# An antibody Fv against a DUF1934 protein from Sharpea

A tyrosine stands on a strand of the target, a DUF1934 domain-containing protein from Sharpea, with antibody side chains gathered around its ring. Neighboring strands and loops offer a mix of charged and hydrophobic residues.

Target sequence: MNKKYIYKSVINHGSFKESVSYEEKGKYHYDQGNHVVKFVSNGEKFEISYNDHHVSLKHGQSNLFLSTFEEIENDYVTQYGVMHLTTRVLKLESAENKLSLIYELVVQGEVVSTVYIMLRGQELSDEA

Starting design: VH: EVQLQQSGAELVRPGALVKLSCKASGFTFRNLQIHWVKQRPEQGLELIGWINILRGKTIYDPKFQDKASITADTSSNTAYLQLSSLTSEDTAVYYCARLSIIEKSYWGQGTTLTVSS VL: DIKMTQSPSSMSASLGESVTITCKASRDIFDFLSWYQQKPWKSPKTLIYYTNFLADGVPSRFSGSGSGQDYSLTISSLESDDTATYYCLQSDVTLDTFGSGTKLELK

Predicted structure:
Amino acid sequence: MNKKYIYKSVINHGSFKESVSYEEKGKYHYDQGNHVVKFVSNGEKFEISYNDHHVSLKHGQSNLFLSTFEEIENDYVTQYGVMHLTTRVLKLESAENKLSLIYELVVQGEVVSTVYIMLRGQELSDEA
Amino acid sequence: EVQLQQSGAELVRPGALVKLSCKASGFTFRNLQIHWVKQRPEQGLELIGWINILRGKTIYDPKFQDKASITADTSSNTAYLQLSSLTSEDTAVYYCARLSIIEKSYWGQGTTLTVSS
Amino acid sequence: DIKMTQSPSSMSASLGESVTITCKASRDIFDFLSWYQQKPWKSPKTLIYYTNFLADGVPSRFSGSGSGQDYSLTISSLESDDTATYYCLQSDVTLDTFGSGTKLELK
């Protein structure tokens, strides 16, 4: 059973913001207490694994870990090398096929970006 | 099946203390945030604050920081709102709610508090 | 903290008309905005969450729009049952903030 996922992300850098919005067919499964959503957009694979406390955001070779319990240090791979980022979750709501997440990216104790993510799955409907 | 059930109406004297309750049932998840909302007669909605029932973490609107104390009992899935040093300005309906940005919100039925000499 | 400026504070309209209620945030709230309907002596109920997602059971004549600081609720083809007070709510990072409300009455 296929689902359609709406994925929206806003990265607020203070002086400017970046945003994306994807609408793609994807797959869902539940694995060891985590909701796992997979889709492909613009030739790139996304895997979002989450529960009420933790989020893993995978995109290509990059993986970002987030927790409501603590700030998490991440080694984030970019085209310019490895960035050492700390994630700090500000708000997290989760349900089957639904995620709302607000987190900060922190470098050397300073907030460099605030990121807003909304993920929503819906049943694929046949044409009317 | 999903319910927020609030305690009954209260009539109290100025200067008293009152504790209102909100029992959550029918929710399928443990990481439940309960919001408390005040509405004075013929007035709008004001957020008092919220609690994460499982973690006990609370956030308050600064306006209510010295007036309200929000607590929870994880074993009974119940949130509490305690109001102290009551005055006529505290006469209102108090709602508990699970406010959500990813789906519809759920609201308790409200508890009427009347502070009268 | 975020201030929500809701307008108008009250309005009258006729059956079958369309009306628009607005909320302006004091800063970008990144679409984290919901709309609620409250009838006298009743708890509020959700009309719209995340700017433009219609809650289950809400008629499609209710719609939400906006971005950044500026958001709107539109009610098309007004019915008598739409007499109520309407509130926006921002759900940004720290503390949720309600708009002051819009009382809608049918002529």
């Amino acid at each position: 059973m296929n689902k359609k996922y709406i994925y929206k992300s806003v990265i607020n850098h203070g002086s400017f913001k970046e945003s994306v919005s994807y609408e793609e067919k994807g797959k869902y499964h539940y694995d060891q207490g985590n909701h796992v959503v997979k889709f492909v957009s613009n030739g790139e694979k996304f895997e979002i694994s989450y529960n009420d406390h933790h989020v893993s955001l995978k995109h290509g070779q990059s993986n970002l870990f987030l927790s409501t319990f603590e700030e998490i240090e991440n080694d984030y791979v970019t085209q310019y090398g490895v960035m050492h980022l700390t994630t700090r979750v500000l708000k997290l709501e989760s349900a089957e096929n639904k995620l709302s997440l607000i987190y900060e990216l922190v470098v050397q104790g300073e907030v460099v970006s605030t990121v807003y993510i909304m993920l929503r799955g819906q049943e694929l409907s046949d044409e009317a | 099946e999903v319910q927020l059930q609030q305690s009954g109406a209260e009539l109290v004297r100025p200067g008293a203390l009152v504790k209102l309750s909100c029992k959550a049932s029918g929710f399928t998840f443990r990481n439940l945030q309960i919001h408390w909302v005040k509405q004075r007669p013929e007035q709008g909605l004001e957020l008092i604050g919220w609690i994460n029932i499982l973690r006990g973490k609370t956030i308050y609107d600064p306006k209510f920081q010295d007036k309200a104390s929000i607590t929870a009992d994880t074993s009974s899935n119940t949130a509490y709102l305690q109001l102290s040093s009551l005055t006529s300005e505290d006469t209102a309906v108090y709602y508990c709610a699970r406010l959500s940005i990813i789906e519809k919100s759920y609201w308790g039925q409200g508890t009427t508090l009347t502070v009268s000499s | 903290d975020i201030k929500m400026t809701q307008s108008p504070s009250s309005m009258s309209a006729s059956l079958g008309e369309s009306v628009t209620i607005t909320c302006k945030a004091s800063r970008d709230i990144f679409d984290f905005l919901s709309w609620y309907q409250q009838k006298p002596w009743k708890s509020p109920k959700t009309l719209i969450y995340y700017t433009n997602f219609l809650a289950d059971g809400v008629p499609s004549r209710f719609s939400g729009s906006g971005s950044g600081q500026d958001y709107s609720l539109t009610i098309s083809s007004l019915e008598s049952d739409d007499t109520a007070t309407y509130y926006c709510l921002q759900s940004d990072v720290t503390l949720d903030t309600f708009g002051s409300g819009t009382k809608l009455e049918l002529k």

That tyrosine is Tyr116. Antibody residues are marked VH or VL and numbered sequentially along each chain; unmarked residues are the target's. Every structure and binding change here comes from a computational model, not from measurement.

## VH Glu29 and Thr30

Glutamate in place of VH Phe29, with threonine in place of VH Arg30, improves predicted binding. VH position 29 still only grazes Asp52, but the threonine hydrogen-bonds to Asp52 and His53, which the arginine did not. These bonds may outweigh a lost salt bridge between VH Arg98 and Glu93. Both changes are kept.

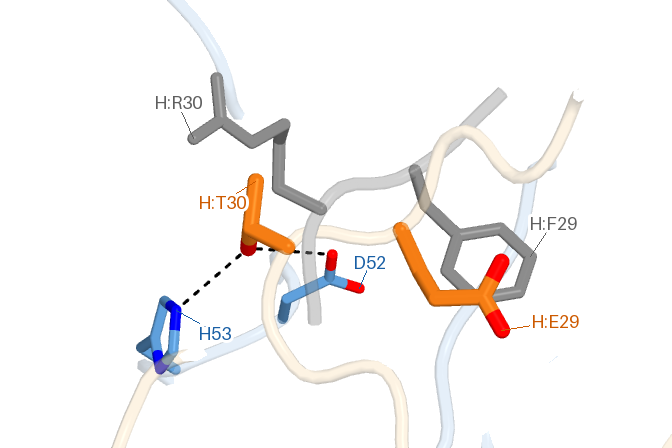
VH Glu29 and Thr30 by Asp52 and His53, with old side chains gray, new ones orange and target residues blue. Here and below, any dashes link polar atoms that lie close in one sampled model; the text follows the consensus of the predictions, so the two can differ.

## VL Trp30, Tyr53 and Glu92

With tryptophan in place of VL Phe30, tyrosine in place of VL Phe53 and glutamate in place of VL Asp92, the binder is expected to bind far less tightly. No reliable pose emerges. VL Phe30 and Asp92 both met Tyr116, so larger replacements may crowd it.

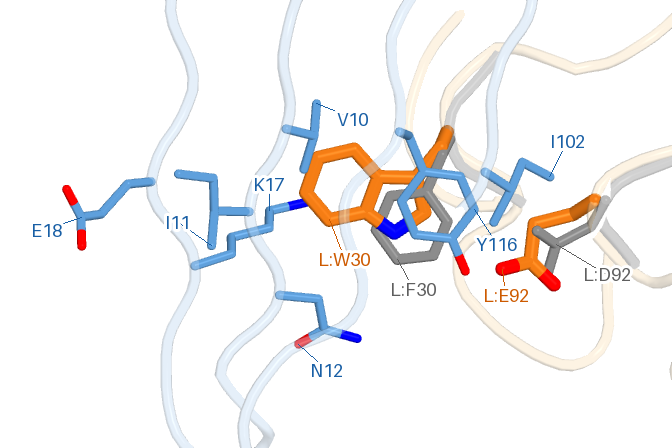
VL Trp30 and Glu92 near Val10, Asn12 and Tyr116, laid onto the earlier pose.

## VH Gln29 and Phe100

In the variant with glutamine in place of VH Glu29 and phenylalanine in place of VH Ser100, predicted recognition is poorer. The glutamine rests against Asp52, while the phenylalanine trades a hydrogen bond to Glu93 for packing. A carboxylate probably prefers the hydroxyl.

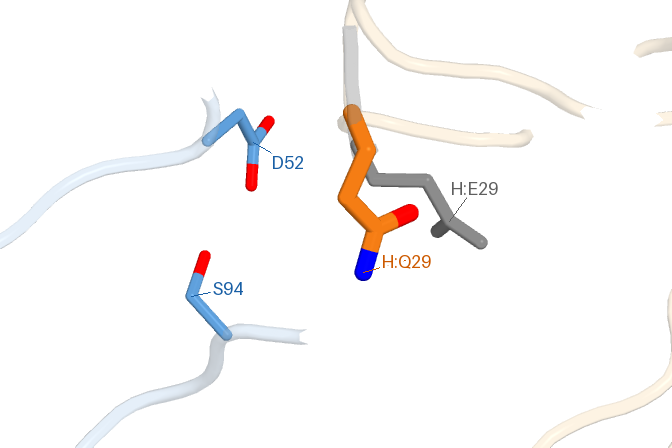
VH Gln29, with Asp52 and Ser94.

## VH Gly100, VL Asn53 and Gly91

With glycine in place of both VH Ser100 and VL Ser91, and asparagine in place of VL Phe53, the modelled interaction is badly undermined. The serines bonded to Glu93 and Lys91, and the ring lay against Arg120. The complex is now uncertain, perhaps because glycines loosen both CDR3 loops.

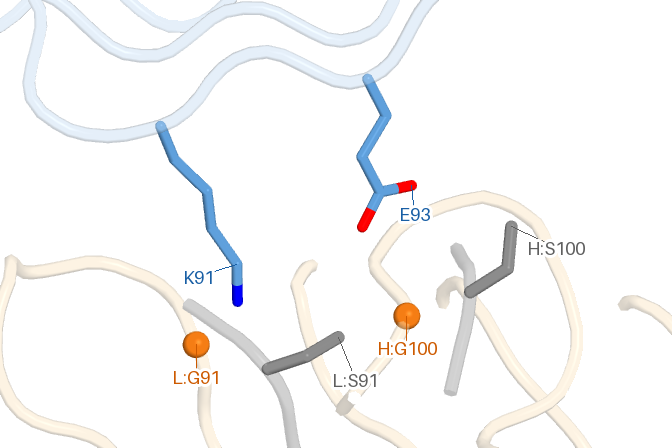
VL Gly91 and VH Gly100, with Lys91 and Glu93.

## VH Leu100 and Trp102, VL Gln49

The variant with leucine in place of VH Ser100, tryptophan in place of VH Ile102 and glutamine in place of VL Tyr49 is predicted to perform far worse than the best design so far. It finds no convincing placement. VH Ile102 nestled among Glu93, Ser94, Lys98, Ser100 and Met118, where tryptophan may not fit; the hydroxyls that bonded Glu93 and Arg120 are also gone.

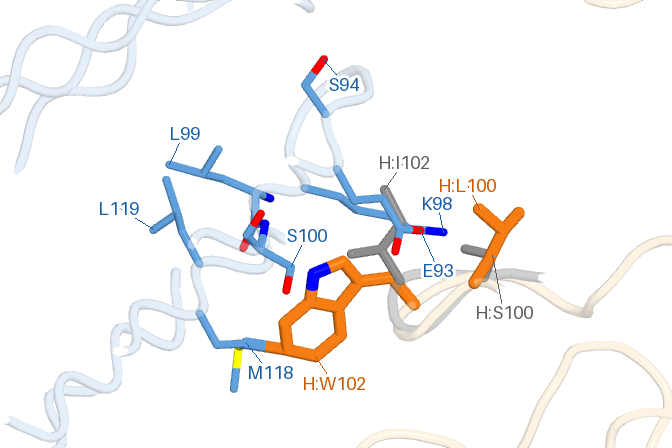
VH Trp102 and Leu100 near Glu93, Lys98 and Met118.

## VL Leu30

Leucine in place of VL Phe30 weakens predicted binding. It keeps Val10 and Tyr116 but no longer reaches Asn12 or Lys17, suggesting that a flat ring spans this patch better. Hydrogen bonds from VL Asp92 to Tyr116 and VH Thr30 to Asp52 also lapse.

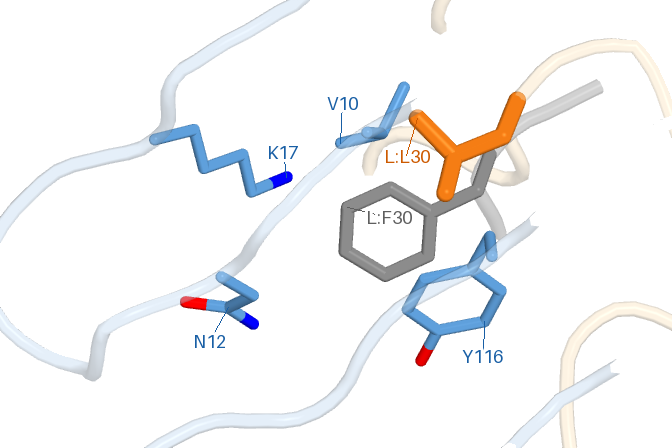
VL Leu30, with Val10, Asn12, Lys17 and Tyr116.

## VL Ile50 and Leu91

With isoleucine in place of VL Tyr50 and leucine in place of VL Ser91, the binder is expected to bind much less tightly. The tyrosine covered Lys8 and Met118, and the serine's backbone bonded to Lys91. Without a dependable pose, lost coverage and added bulk are both plausible causes.

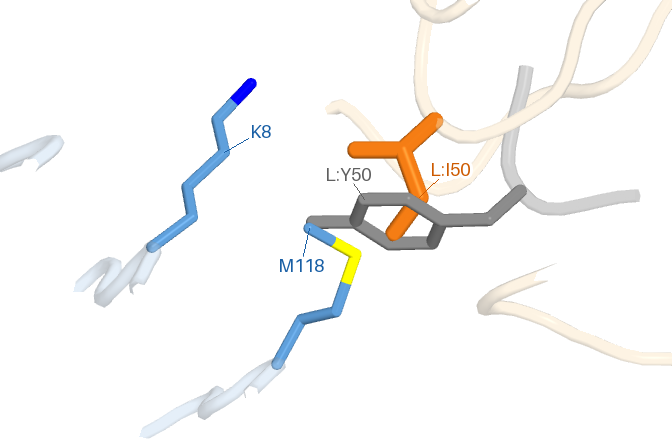
VL Ile50, with Lys8 and Met118.

## VH Leu30 and Pro100, VL Trp50

With leucine in place of VH Thr30, proline in place of VH Ser100 and tryptophan in place of VL Tyr50, predicted recognition is far poorer. The arrangement is unresolved. Neither new VH side chain can hydrogen-bond to Asp52 or Glu93, and tryptophan needs more room near Met118.

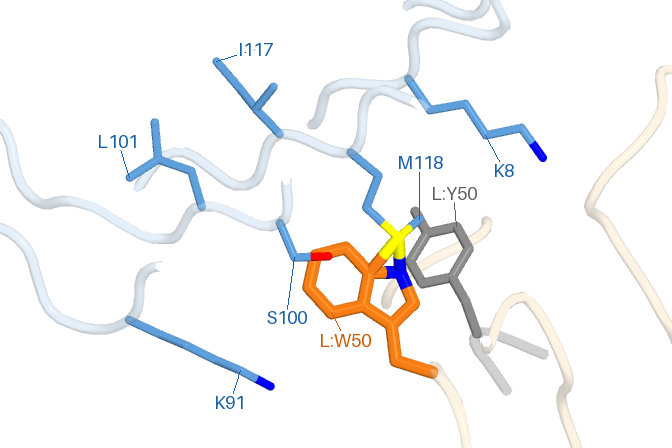
VL Trp50 near Lys8, Ser100 and Met118.

## VL Tyr32

Due to tyrosine in place of VL Phe32, the modelled interaction is reinforced. The ring still packs on the target's Ile102 and Tyr116, and the added hydroxyl bonds to the target's Ser100. Gaining a polar partner without sacrificing packing probably explains the result. This change is kept.

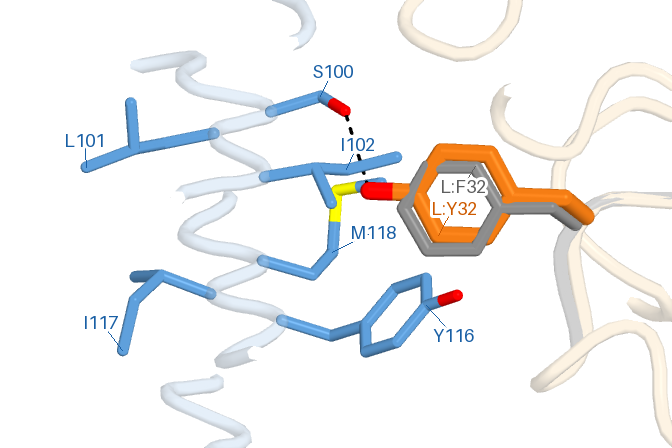
VL Tyr32 among the target's Ser100, Ile102 and Tyr116.

## VH Leu101 and His102

The variant with leucine in place of VH Ile101 and histidine in place of VH Ile102 is predicted to fall far below the best design so far. Both isoleucines touched Met118, and the first bonded through its backbone to Glu93. No credible pose remains, so their branched, nonpolar shapes may matter.

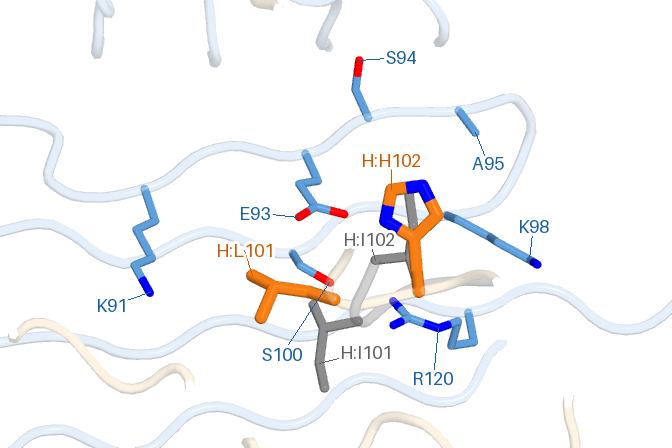
VH His102 and Leu101 near Glu93, Ser94 and Lys98.

## VH Lys30 and Gly100

Lysine in place of VH Thr30, with glycine in place of VH Ser100, greatly weakens predicted binding. The binder cannot be placed reliably. Lysine might complement Asp52 in charge, but the variant gives up the short hydroxyl side chains that bonded to Asp52, His53 and Glu93.

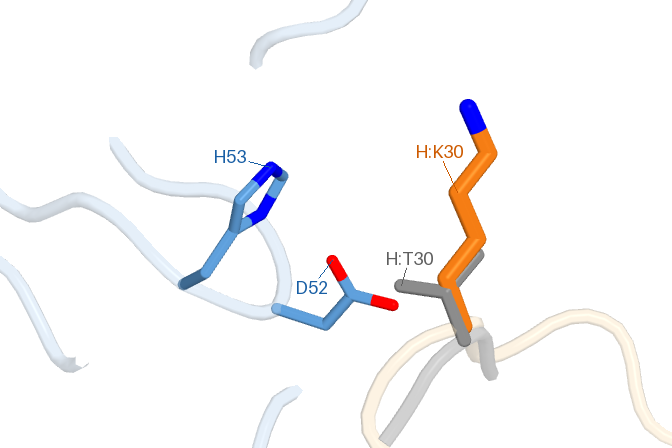
VH Lys30, with Asp52 and His53.

## VL Met30, Phe92 and Trp93

With methionine in place of VL Phe30, phenylalanine in place of VL Asp92 and tryptophan in place of VL Val93, the binder is expected to bind far less tightly. Methionine touches Val10 and Lys17 but leaves Asn12 and Tyr116. Phenylalanine packs on Tyr116 without aspartate's hydrogen bonds, and tryptophan abandons the target's Ile102. VL Tyr32 also loses Tyr116, and VH Glu103 its salt bridge to Lys98, suggesting wider disruption.

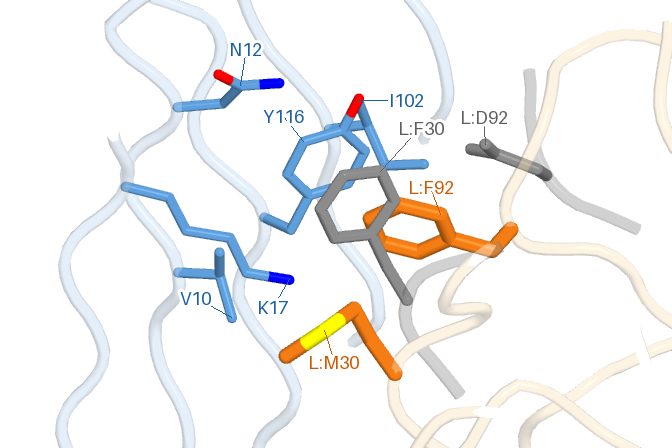
VL Met30 and Phe92 near Val10, Lys17 and Tyr116.

## VL Tyr53

With tyrosine in place of VL Phe53, predicted recognition is intact. Either ring lies against Arg120, and the hydroxyl finds no partner. The best design so far stands.

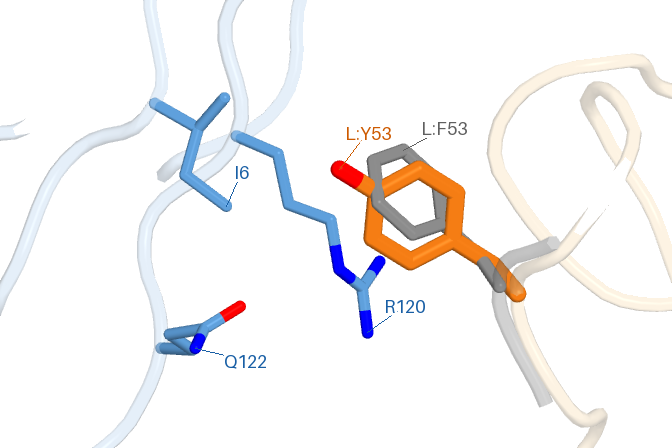
VL Tyr53, with Ile6, Arg120 and Gln122.

## VL Tyr30 and Tyr53

Due to tyrosine in place of both VL Phe30 and VL Phe53, the modelled interaction is reinforced. VL Tyr30 keeps Val10 and Tyr116 while adding hydrogen bonds to Asn12 and Lys17. Since VL Tyr53 alone was neutral and still just packs on Arg120, VL Tyr30 is the likely source. Both are kept.

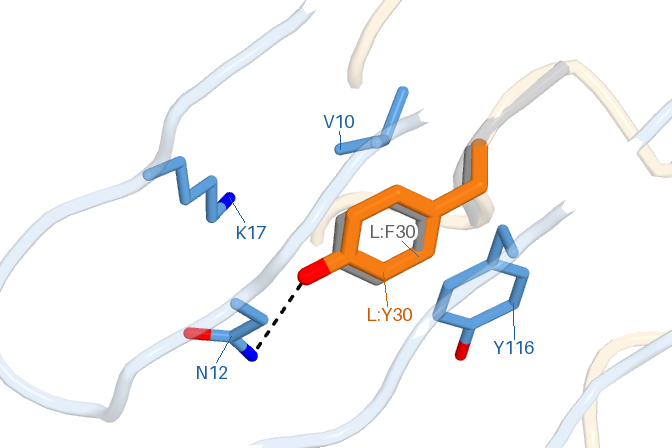
VL Tyr30, with Val10, Asn12, Lys17 and Tyr116.

## VH Glu52, VL Asn55 and Val92

The variant with glutamate in place of VH Asn52, asparagine in place of VL Ala55 and valine in place of VL Asp92 is predicted to outperform the best design so far. Valine packs on Tyr116 without the former hydrogen bond, glutamate just brushes His53, and asparagine makes no lasting contact, which explains little. New bonds from VH Asn31 and VL Tyr32 to the backbones of Leu92 and Ile117 suggest a subtle reseating. All three changes are kept.

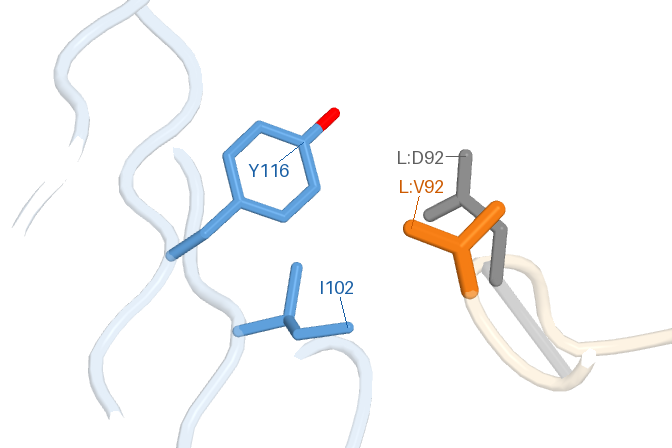
VL Val92, with the target's Ile102 and Tyr116.

## VL Phe30 and Arg53

Phenylalanine in place of VL Tyr30, with arginine in place of VL Tyr53, has no clear effect on predicted binding. The ring's packing survives without the Asn12 bond. Arginine brings like charge near Arg120, and VL Tyr49 loses that residue. New contacts, VL Arg27 with Tyr116 and VL Thr94 with Leu90, may compensate. Neither change is kept.

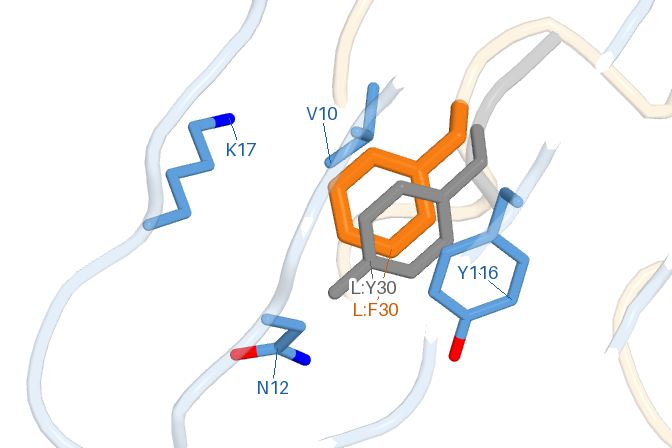
VL Phe30, with Val10, Asn12, Lys17 and Tyr116.

## VL Met49 and Glu53

With methionine in place of VL Tyr49 and glutamate in place of VL Tyr53, the binder is expected to bind about as tightly. Methionine loses tyrosine's packing and hydrogen bond to Arg120, but glutamate forms a salt bridge there and VL Tyr50 adds packing. The exchange seems even, and neither change is kept.

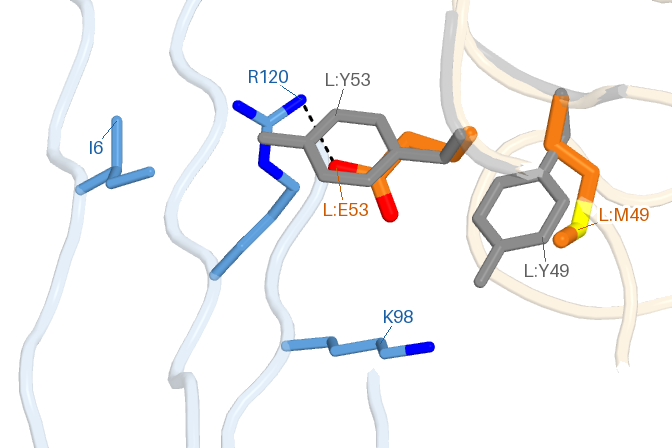
VL Glu53 and Met49, with Ile6, Lys98 and Arg120.

## The final design

The best design overall carries VH Glu29, Thr30 and Glu52 with VL Tyr30, Tyr32, Tyr53, Asn55 and Val92. It is predicted to bind far better than the start, through a confidently modelled interface.

Final design: VH: EVQLQQSGAELVRPGALVKLSCKASGFTETNLQIHWVKQRPEQGLELIGWIEILRGKTIYDPKFQDKASITADTSSNTAYLQLSSLTSEDTAVYYCARLSIIEKSYWGQGTTLTVSS VL: DIKMTQSPSSMSASLGESVTITCKASRDIYDYLSWYQQKPWKSPKTLIYYTNYLNDGVPSRFSGSGSGQDYSLTISSLESDDTATYYCLQSVVTLDTFGSGTKLELK

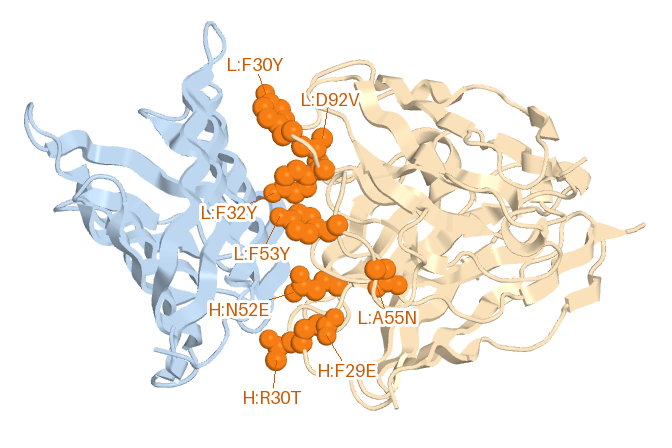
The final complex, target pale blue and binder pale orange, with changed side chains as orange spheres.

## What this target wants

The predictions favor tyrosine at VL positions 30 and 32, packing on the strands around Tyr116 while hydrogen-bonding to Asn12 and Ser100. Phenylalanine can serve at VL position 30, whereas leucine falls short. They also favor small hydroxyl side chains at VH positions 30 and 100, facing Asp52 and Glu93, and retaining VH Ile101, VH Ile102 and VL Tyr50 against Met118. VL Asp28 and Asp96 supply salt bridges to Lys17 and Lys91, though neither was varied.

The surroundings of Arg120 appear more tolerant, and compact valine suffices at VL position 92. The predictions discourage added tryptophans, replacing VH Ser100 or VL Ser91, and reshaping the VH isoleucines, although each of these was tried only alongside other changes.